# Side-chain replacements in an antibody Fv against a SET domain-containing protein

## The starting design

The starting design was an antibody Fv modelled against a SET domain-containing protein from Gammaproteobacteria.

Target: MLLVAHYVDRSPIEGLGLYCARDLRAGEPVYRYDWRFVMVMSDAEVRALPEPMRESVLRYSFRGRGEARLTGAMYYCADDSRYMNHADQPSTLWIAERNEYVAARDLPAGSELTCDYRDFCEPEDCEFELR

Starting design: VH: QVQLVQSGAEVKKPGESLKISCKGSGYDLTYSYYGWVRQKPGKGLEWVGIIHIDDSFIRYSPSFQGLVTFSADKSSSTAYLQWSSLQASDTAIYYCARLREGFPYAYIDVWGQGTTVTVSS VL: QSVLTQPPSASGTPGQRVTISCSGGSSKIGIAGRNWYQQLPATAPKLLIYNSNTRPSGVSDRFSGSKSGTSASLAISGLQSVDEADYFCAALLFNALIMLFGGGTKLTVL

Structure prediction before any mutation:
Amino acid sequence: MLLVAHYVDRSPIEGLGLYCARDLRAGEPVYRYDWRFVMVMSDAEVRALPEPMRESVLRYSFRGRGEARLTGAMYYCADDSRYMNHADQPSTLWIAERNEYVAARDLPAGSELTCDYRDFCEPEDCEFELR
Amino acid sequence: QVQLVQSGAEVKKPGESLKISCKGSGYDLTYSYYGWVRQKPGKGLEWVGIIHIDDSFIRYSPSFQGLVTFSADKSSSTAYLQWSSLQASDTAIYYCARLREGFPYAYIDVWGQGTTVTVSS
Amino acid sequence: QSVLTQPPSASGTPGQRVTISCSGGSSKIGIAGRNWYQQLPATAPKLLIYNSNTRPSGVSDRFSGSKSGTSASLAISGLQSVDEADYFCAALLFNALIMLFGGGTKLTVL
């Protein structure tokens, strides 16, 4: 779940992007994993969804990495965090011990919040042109 | 180190009310999920439900819905399990538990010592 | 009946390896990791294995876990008399936020 004031807008990276609505300091928590806001769906459940929802899940879900990938599930963030785009030098960094993304540096309001998709996708699933 | 300390054993009669407690202490308890687990004499473990102590989000197991009430006090890091009218079938040990979050991980990493509740006439 | 099925008992002699199975059948149970809890006589349960195969700090490497599809197992190598306990497998039913427990396996050290 997102922990900071944010908004969604068009992104120069791809499609829609996620933006901070206030200044963030380096190390400030931006996102924390919370299982209430991550839907876990089997392929059969995704196929049974109405087309508009199925299209959204196929576009914005991920298959996970390591043990999460081995489940065979699709994971769908139910909040605006699903709009976070990939960057090789991302504005947020994963802190595994806290299950958080934190600001990688000081970020003025209007900065795009990005992450490294390799944190939650296996290399064979991380094709950035597929986003 | 995270610890969960539960209130002491209770001996009650059918129809009486009861509120038992689970106090968390140790390293970062901020934004914690607390679970309740029942174990009847000589039986296995049963999930009662979950509460998030900071925002009071609650989810009961279907078999406990309407039979118990959860509450919490964020300022004291304390979760509560409550009955309005105890029955003899409520006789059990009740464990509180901290649920460890982590994608996709969900497991109990810390258990309280248990509170024995005896309901008899 | 539990949705997670364990044998009601298991036994072994000191020094042997014992395996306890845990089977789940539903698609949501099948995608969940398996956790294992040890309950010594008259004590609270203790975490042995989480996420199917991970030991927390302080748990002996004699305990190992595995999962394949809907089936999971706990292995105890170098069996000792102190391992005599009840062993419960568990899984979180995703989206419902419900922890499911197996019926437990009583391990006897002969």

Residues are numbered sequentially along each chain, not by an antibody scheme. All structures and effects were computed, and none was measured by experiment.

Heavy-chain Y33, I50, L99 and A106 and light-chain L92 and L97 surrounded target W35. Heavy-chain Y33 also hydrogen-bonded to target D34, W35 and R36, while heavy-chain F103 lay against a largely aromatic patch of target Y33, F62, A68 and Y75. Salt bridges joined heavy-chain D55 to target R36 and light-chain K28 to target E45.

## CDR-H3 and its neighbouring loops

Carrying heavy-chain H52L and F103I and light-chain I31L, the first candidate was predicted to attach far less firmly. The original residues had, respectively, grazed target R36, covered the aromatic patch and rested on target T71. No reliable pose emerged to explain the loss.

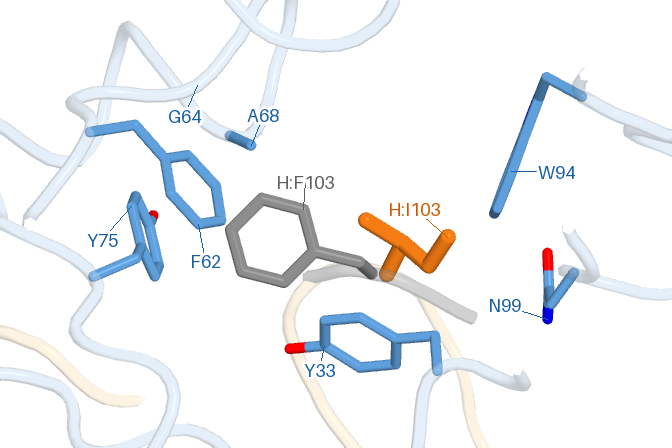
Heavy-chain F103I near target Y33, F62 and Y75, with the old side chain gray, the new one orange and target residues blue. These views use one predicted model apiece and draw its polar contacts as dashes; the discussion ignores those that don't recur across predictions.

Heavy-chain Y31R and E101Q made for a better predicted binder, and both were carried forward. Q101 kept the backbone hydrogen bond to target N99, packed against target Y33 and W35, and added hydrogen bonds to target D34 and the W35 backbone. A neutral amide plausibly suited the acidic D34 better than a carboxylate did. Heavy-chain R31 still lay against target R32, although it now sat near the like charges of target R32 and R98.

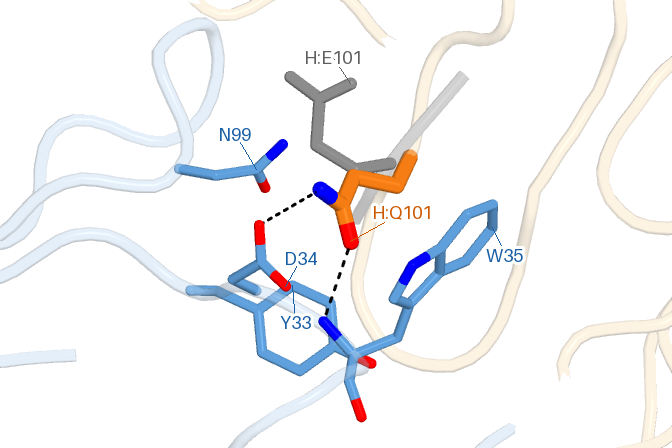
Heavy-chain E101Q with target Y33, D34, W35 and N99.

## Heavy-chain Y33 and the CDR-H3 loop

Heavy-chain Y33F, P104G and A106V destabilized the modelled complex relative to the best design so far. F33 preserved the packing but, lacking a hydroxyl, lost the hydrogen bonds to target D34 and R36, a likely cost. G104 gave up target A68, and V106 stayed on target W35. Heavy-chain L99 also lost contact with W35.

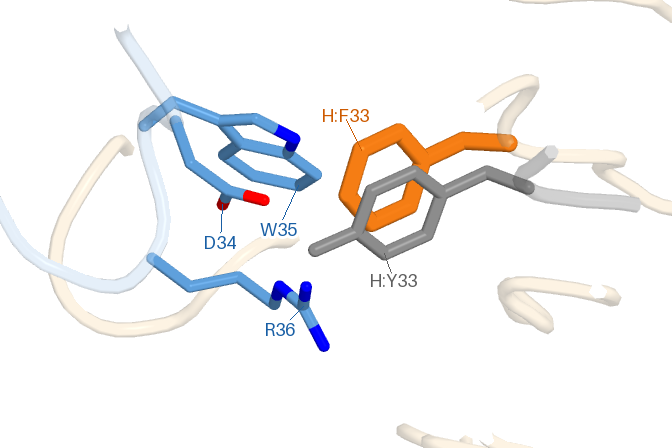
Heavy-chain Y33F with target D34, W35 and R36.

The candidate with heavy-chain F103E and P104L and light-chain L97M was a large predicted regression. These positions had touched the aromatic patch, target A68 and target W35, respectively. The new pose was uncertain, but a carboxylate would be expected to fit poorly on that mostly nonpolar patch.

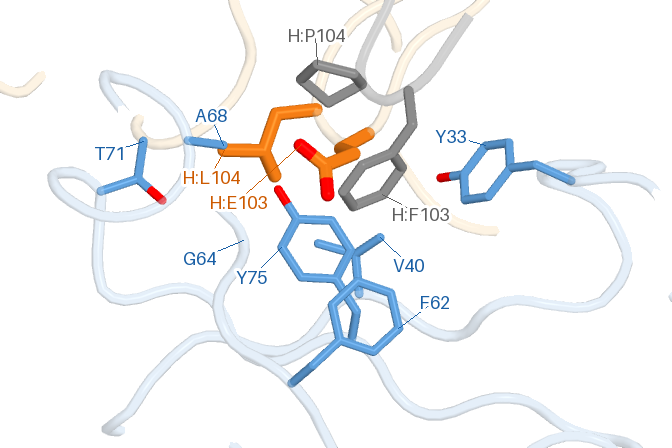
Heavy-chain F103E and P104L near target Y33, F62, A68 and Y75.

With heavy-chain Y33N, L99A and R100S, the binder was expected to hold much less firmly, and it could not be placed reliably. R100 had only brushed target E97, whereas shortening the other side chains probably stripped cover from target W35.

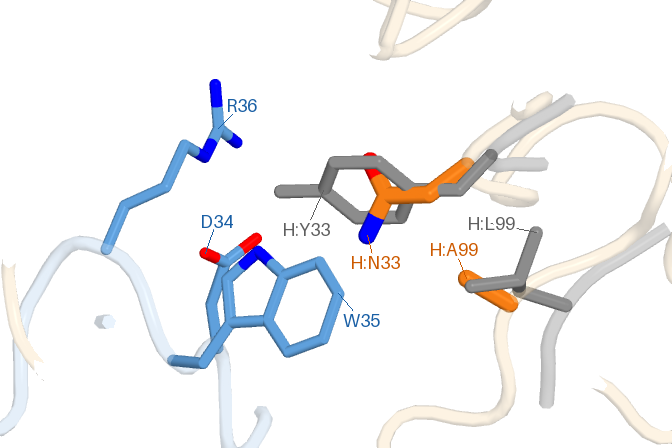
Heavy-chain Y33N and L99A near target D34, W35 and R36.

Heavy-chain Y33I, F57W and Q101M gave a far worse predicted binder. I33 and M101 touched only target W35, and the hydrogen bonds from both positions were gone. W57 reached W35 as well as target R36, but added contacts here and elsewhere apparently could not replace the polar network.

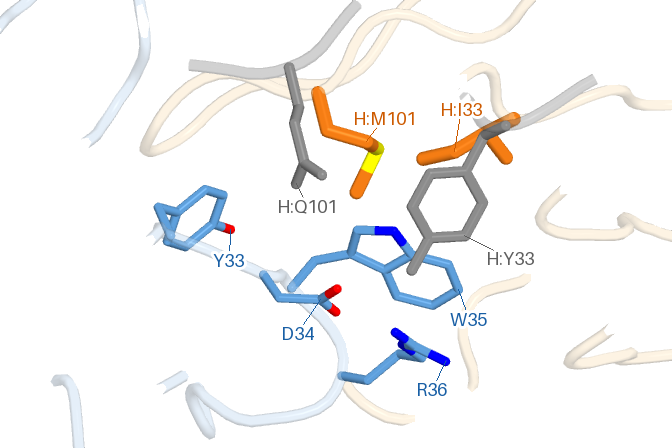
Heavy-chain Q101M and Y33I with target Y33, D34, W35 and R36.

## The aromatic patch

The computed effect of heavy-chain F103W and P104L with light-chain I31Y was a less stable complex. Heavy-chain L104 and light-chain Y31 both reached target V40. However, W103 kept only target Y33 and F62, and heavy-chain Q101 lost its hydrogen bond to target D34. Together, the larger side chains may have crowded the loop.

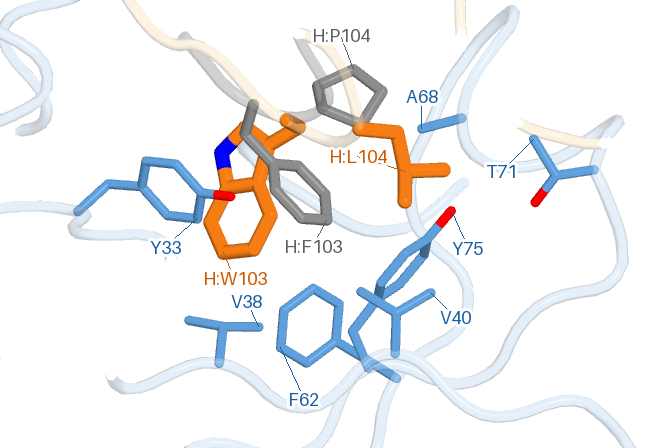
Heavy-chain F103W and P104L with target Y33, V40, F62, A68 and Y75.

Heavy-chain Q101E and F103I with light-chain I31L fell far below the best design so far in predicted binding, and yielded no dependable pose. Restoring the glutamate presumably forfeited the amide's bonds to target D34 and W35, although the other replacements had also appeared together in the first candidate.

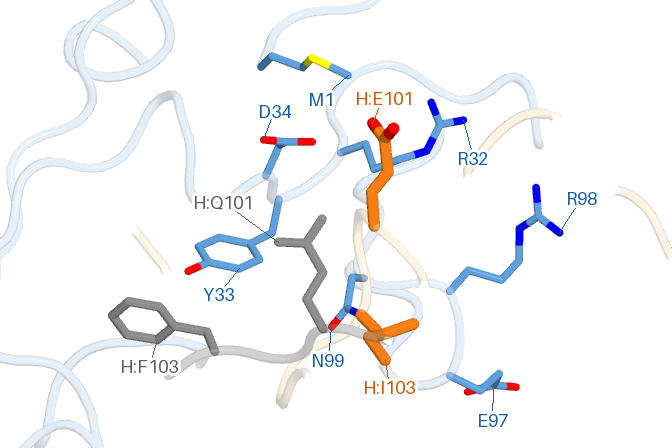
Heavy-chain Q101E and F103I, laid onto the earlier design's pose, with target Y33, D34 and N99.

## Around target W35

Carrying heavy-chain A106M and light-chain G33Y and L92W, the binder was predicted to attach much more weakly. A106 and L92 had bordered target W35, while G33 had made no lasting contact. Every replacement added bulk, suggesting crowding, but no trustworthy pose was available to confirm it.

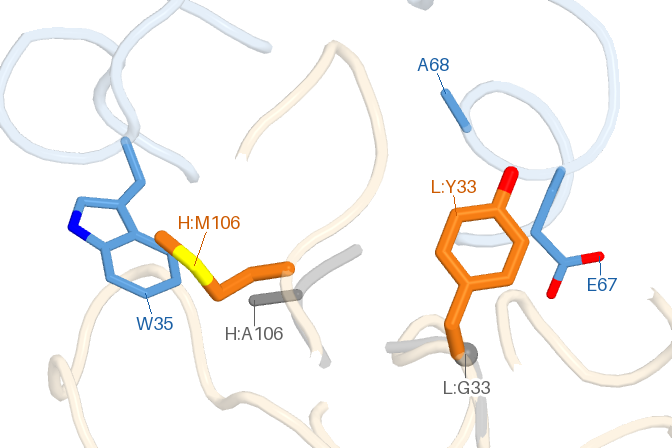
Light-chain G33Y and heavy-chain A106M, laid onto the earlier design's pose, with target W35, E67 and A68.

Heavy-chain Y33S and A106D with light-chain L97Y made for a far poorer predicted binder, again without a settled pose. All these positions had packed against target W35. Removing an aromatic neighbour and placing a charge beside the indole were both plausible penalties.

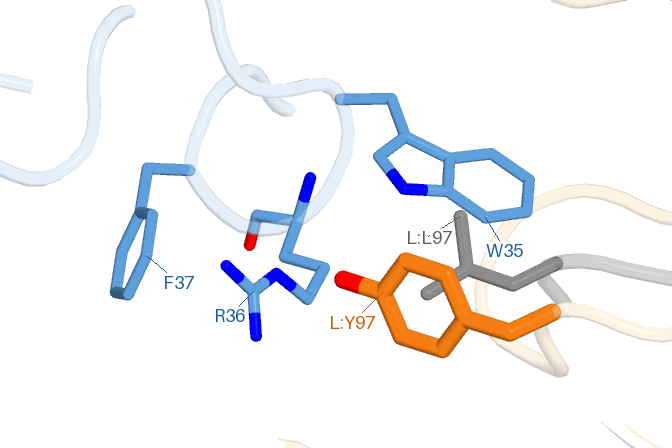
Light-chain L97Y near target W35, R36 and F37.

Heavy-chain F103I and P104G with light-chain L92F stabilized the modelled complex and were carried forward. I103 gave up target A68 but kept the patch's aromatic rings, and G104 formed a backbone hydrogen bond to target Y75, perhaps because glycine freed the loop. F92 remained on target W35. Light-chain I31 gained target A73 and light-chain N53 bonded to target E67, although heavy-chain Q101 lost its bond to target D34. F103I and P104G had each appeared in poorer candidates, so their value seemed to depend on context.

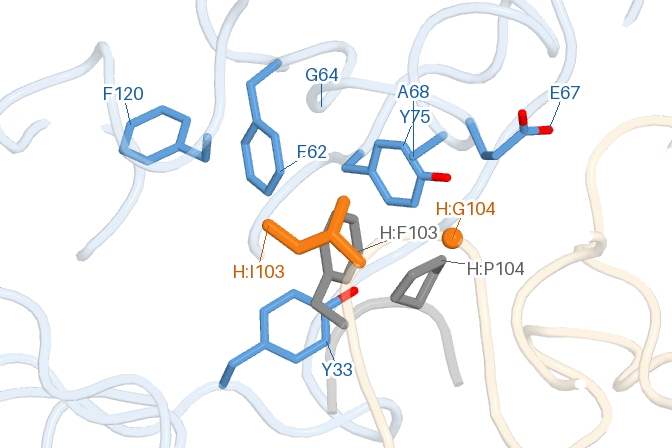
Heavy-chain F103I and P104G with target Y33, F62, A68 and Y75.

## The flanks near target R36 and E67

Heavy-chain D55E with light-chain F94Y was a large predicted step back from the best design so far. Y94 added a hydrogen bond to target Y33 and packed more widely, but E55 lost the salt bridge to target R36. That pairing may have required aspartate's shorter reach.

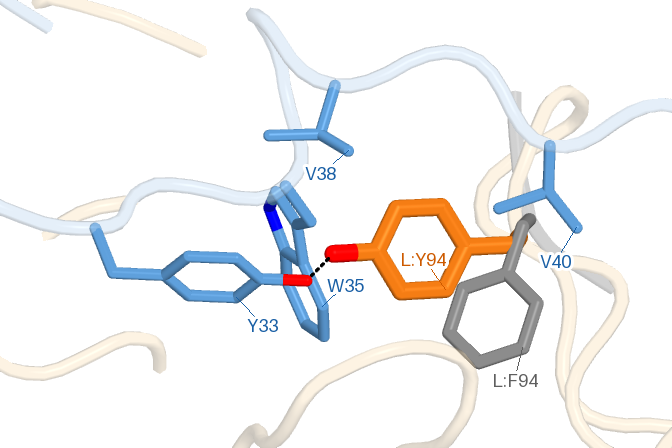
Light-chain F94Y with target Y33, W35, V38 and V40.

With heavy-chain I103Y and A106M and light-chain N53Y, the binder was expected to attach far less firmly. Y103 touched more of the target and M106 stayed on target W35, but Y53 lost the bond to target E67. The pose shifted, and heavy-chain I50 and Q101 no longer packed against W35, suggesting that the added bulk disturbed the core.

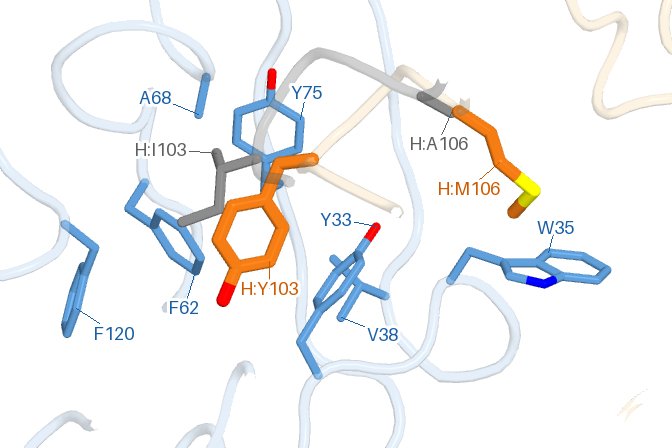
Heavy-chain I103Y and A106M with target Y33, W35, F62 and Y75.

Heavy-chain F57W with light-chain I31L and S52N produced a better predicted binder and was retained. W57 stayed against target R36, and L31 against target S42 and A73. Where serine had only grazed target E67, the longer N52 hydrogen-bonded to it, and light-chain L97 gained contact with R36. The new bond was a plausible contributor, although no replacement was tested alone.

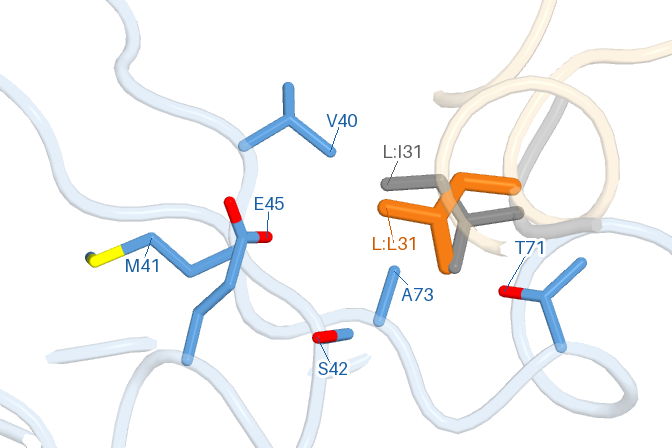
Light-chain I31L with target S42, T71 and A73.

## What the target favors

This last candidate was the best overall, with a confidently modelled interface and far better predicted binding than the start. It carried heavy-chain Y31R, F57W, E101Q, F103I and P104G and light-chain I31L, S52N and L92F.

Final design: VH: QVQLVQSGAEVKKPGESLKISCKGSGYDLTRSYYGWVRQKPGKGLEWVGIIHIDDSWIRYSPSFQGLVTFSADKSSSTAYLQWSSLQASDTAIYYCARLRQGIGYAYIDVWGQGTTVTVSS VL: QSVLTQPPSASGTPGQRVTISCSGGSSKIGLAGRNWYQQLPATAPKLLIYNNNTRPSGVSDRFSGSKSGTSASLAISGLQSVDEADYFCAAFLFNALIMLFGGGTKLTVL

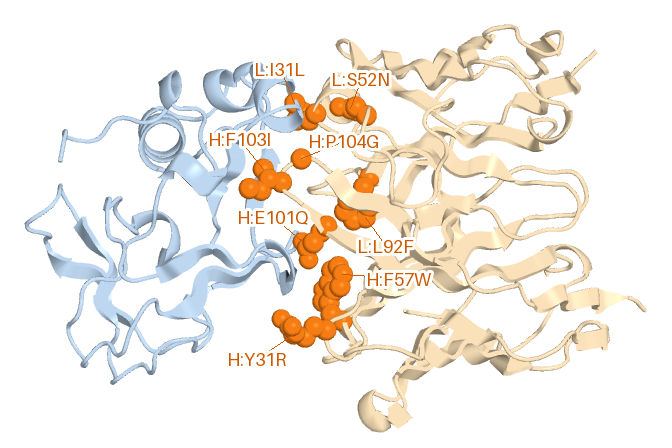
The final complex, with the target pale blue, the binder pale orange and side chains that differ from the start as orange spheres.

The predictions favor a nonpolar enclosure for target W35, built from heavy-chain I50, L99 and a small A106 with light-chain F92 and L97. The surrounding target stretch, D34 to R36, calls for polar partners: tyrosine at heavy-chain 33, glutamine at 101 and aspartate at 55. The aromatic patch suits a moderately sized hydrophobe at heavy-chain 103, best as isoleucine beside G104. At the edges, the models favor asparagines at light-chain 52 and 53 for target E67, and retain light-chain K28 opposite target E45.

Because replacements came in groups, individual assignments remain inferences. With that caveat, the predictions argue against replacing heavy-chain Y33, lengthening heavy-chain D55, enlarging heavy-chain A106, or putting acidic residues at heavy-chain 101, 103 or 106. They also disfavor bulk that gains local contacts at the expense of existing hydrogen bonds.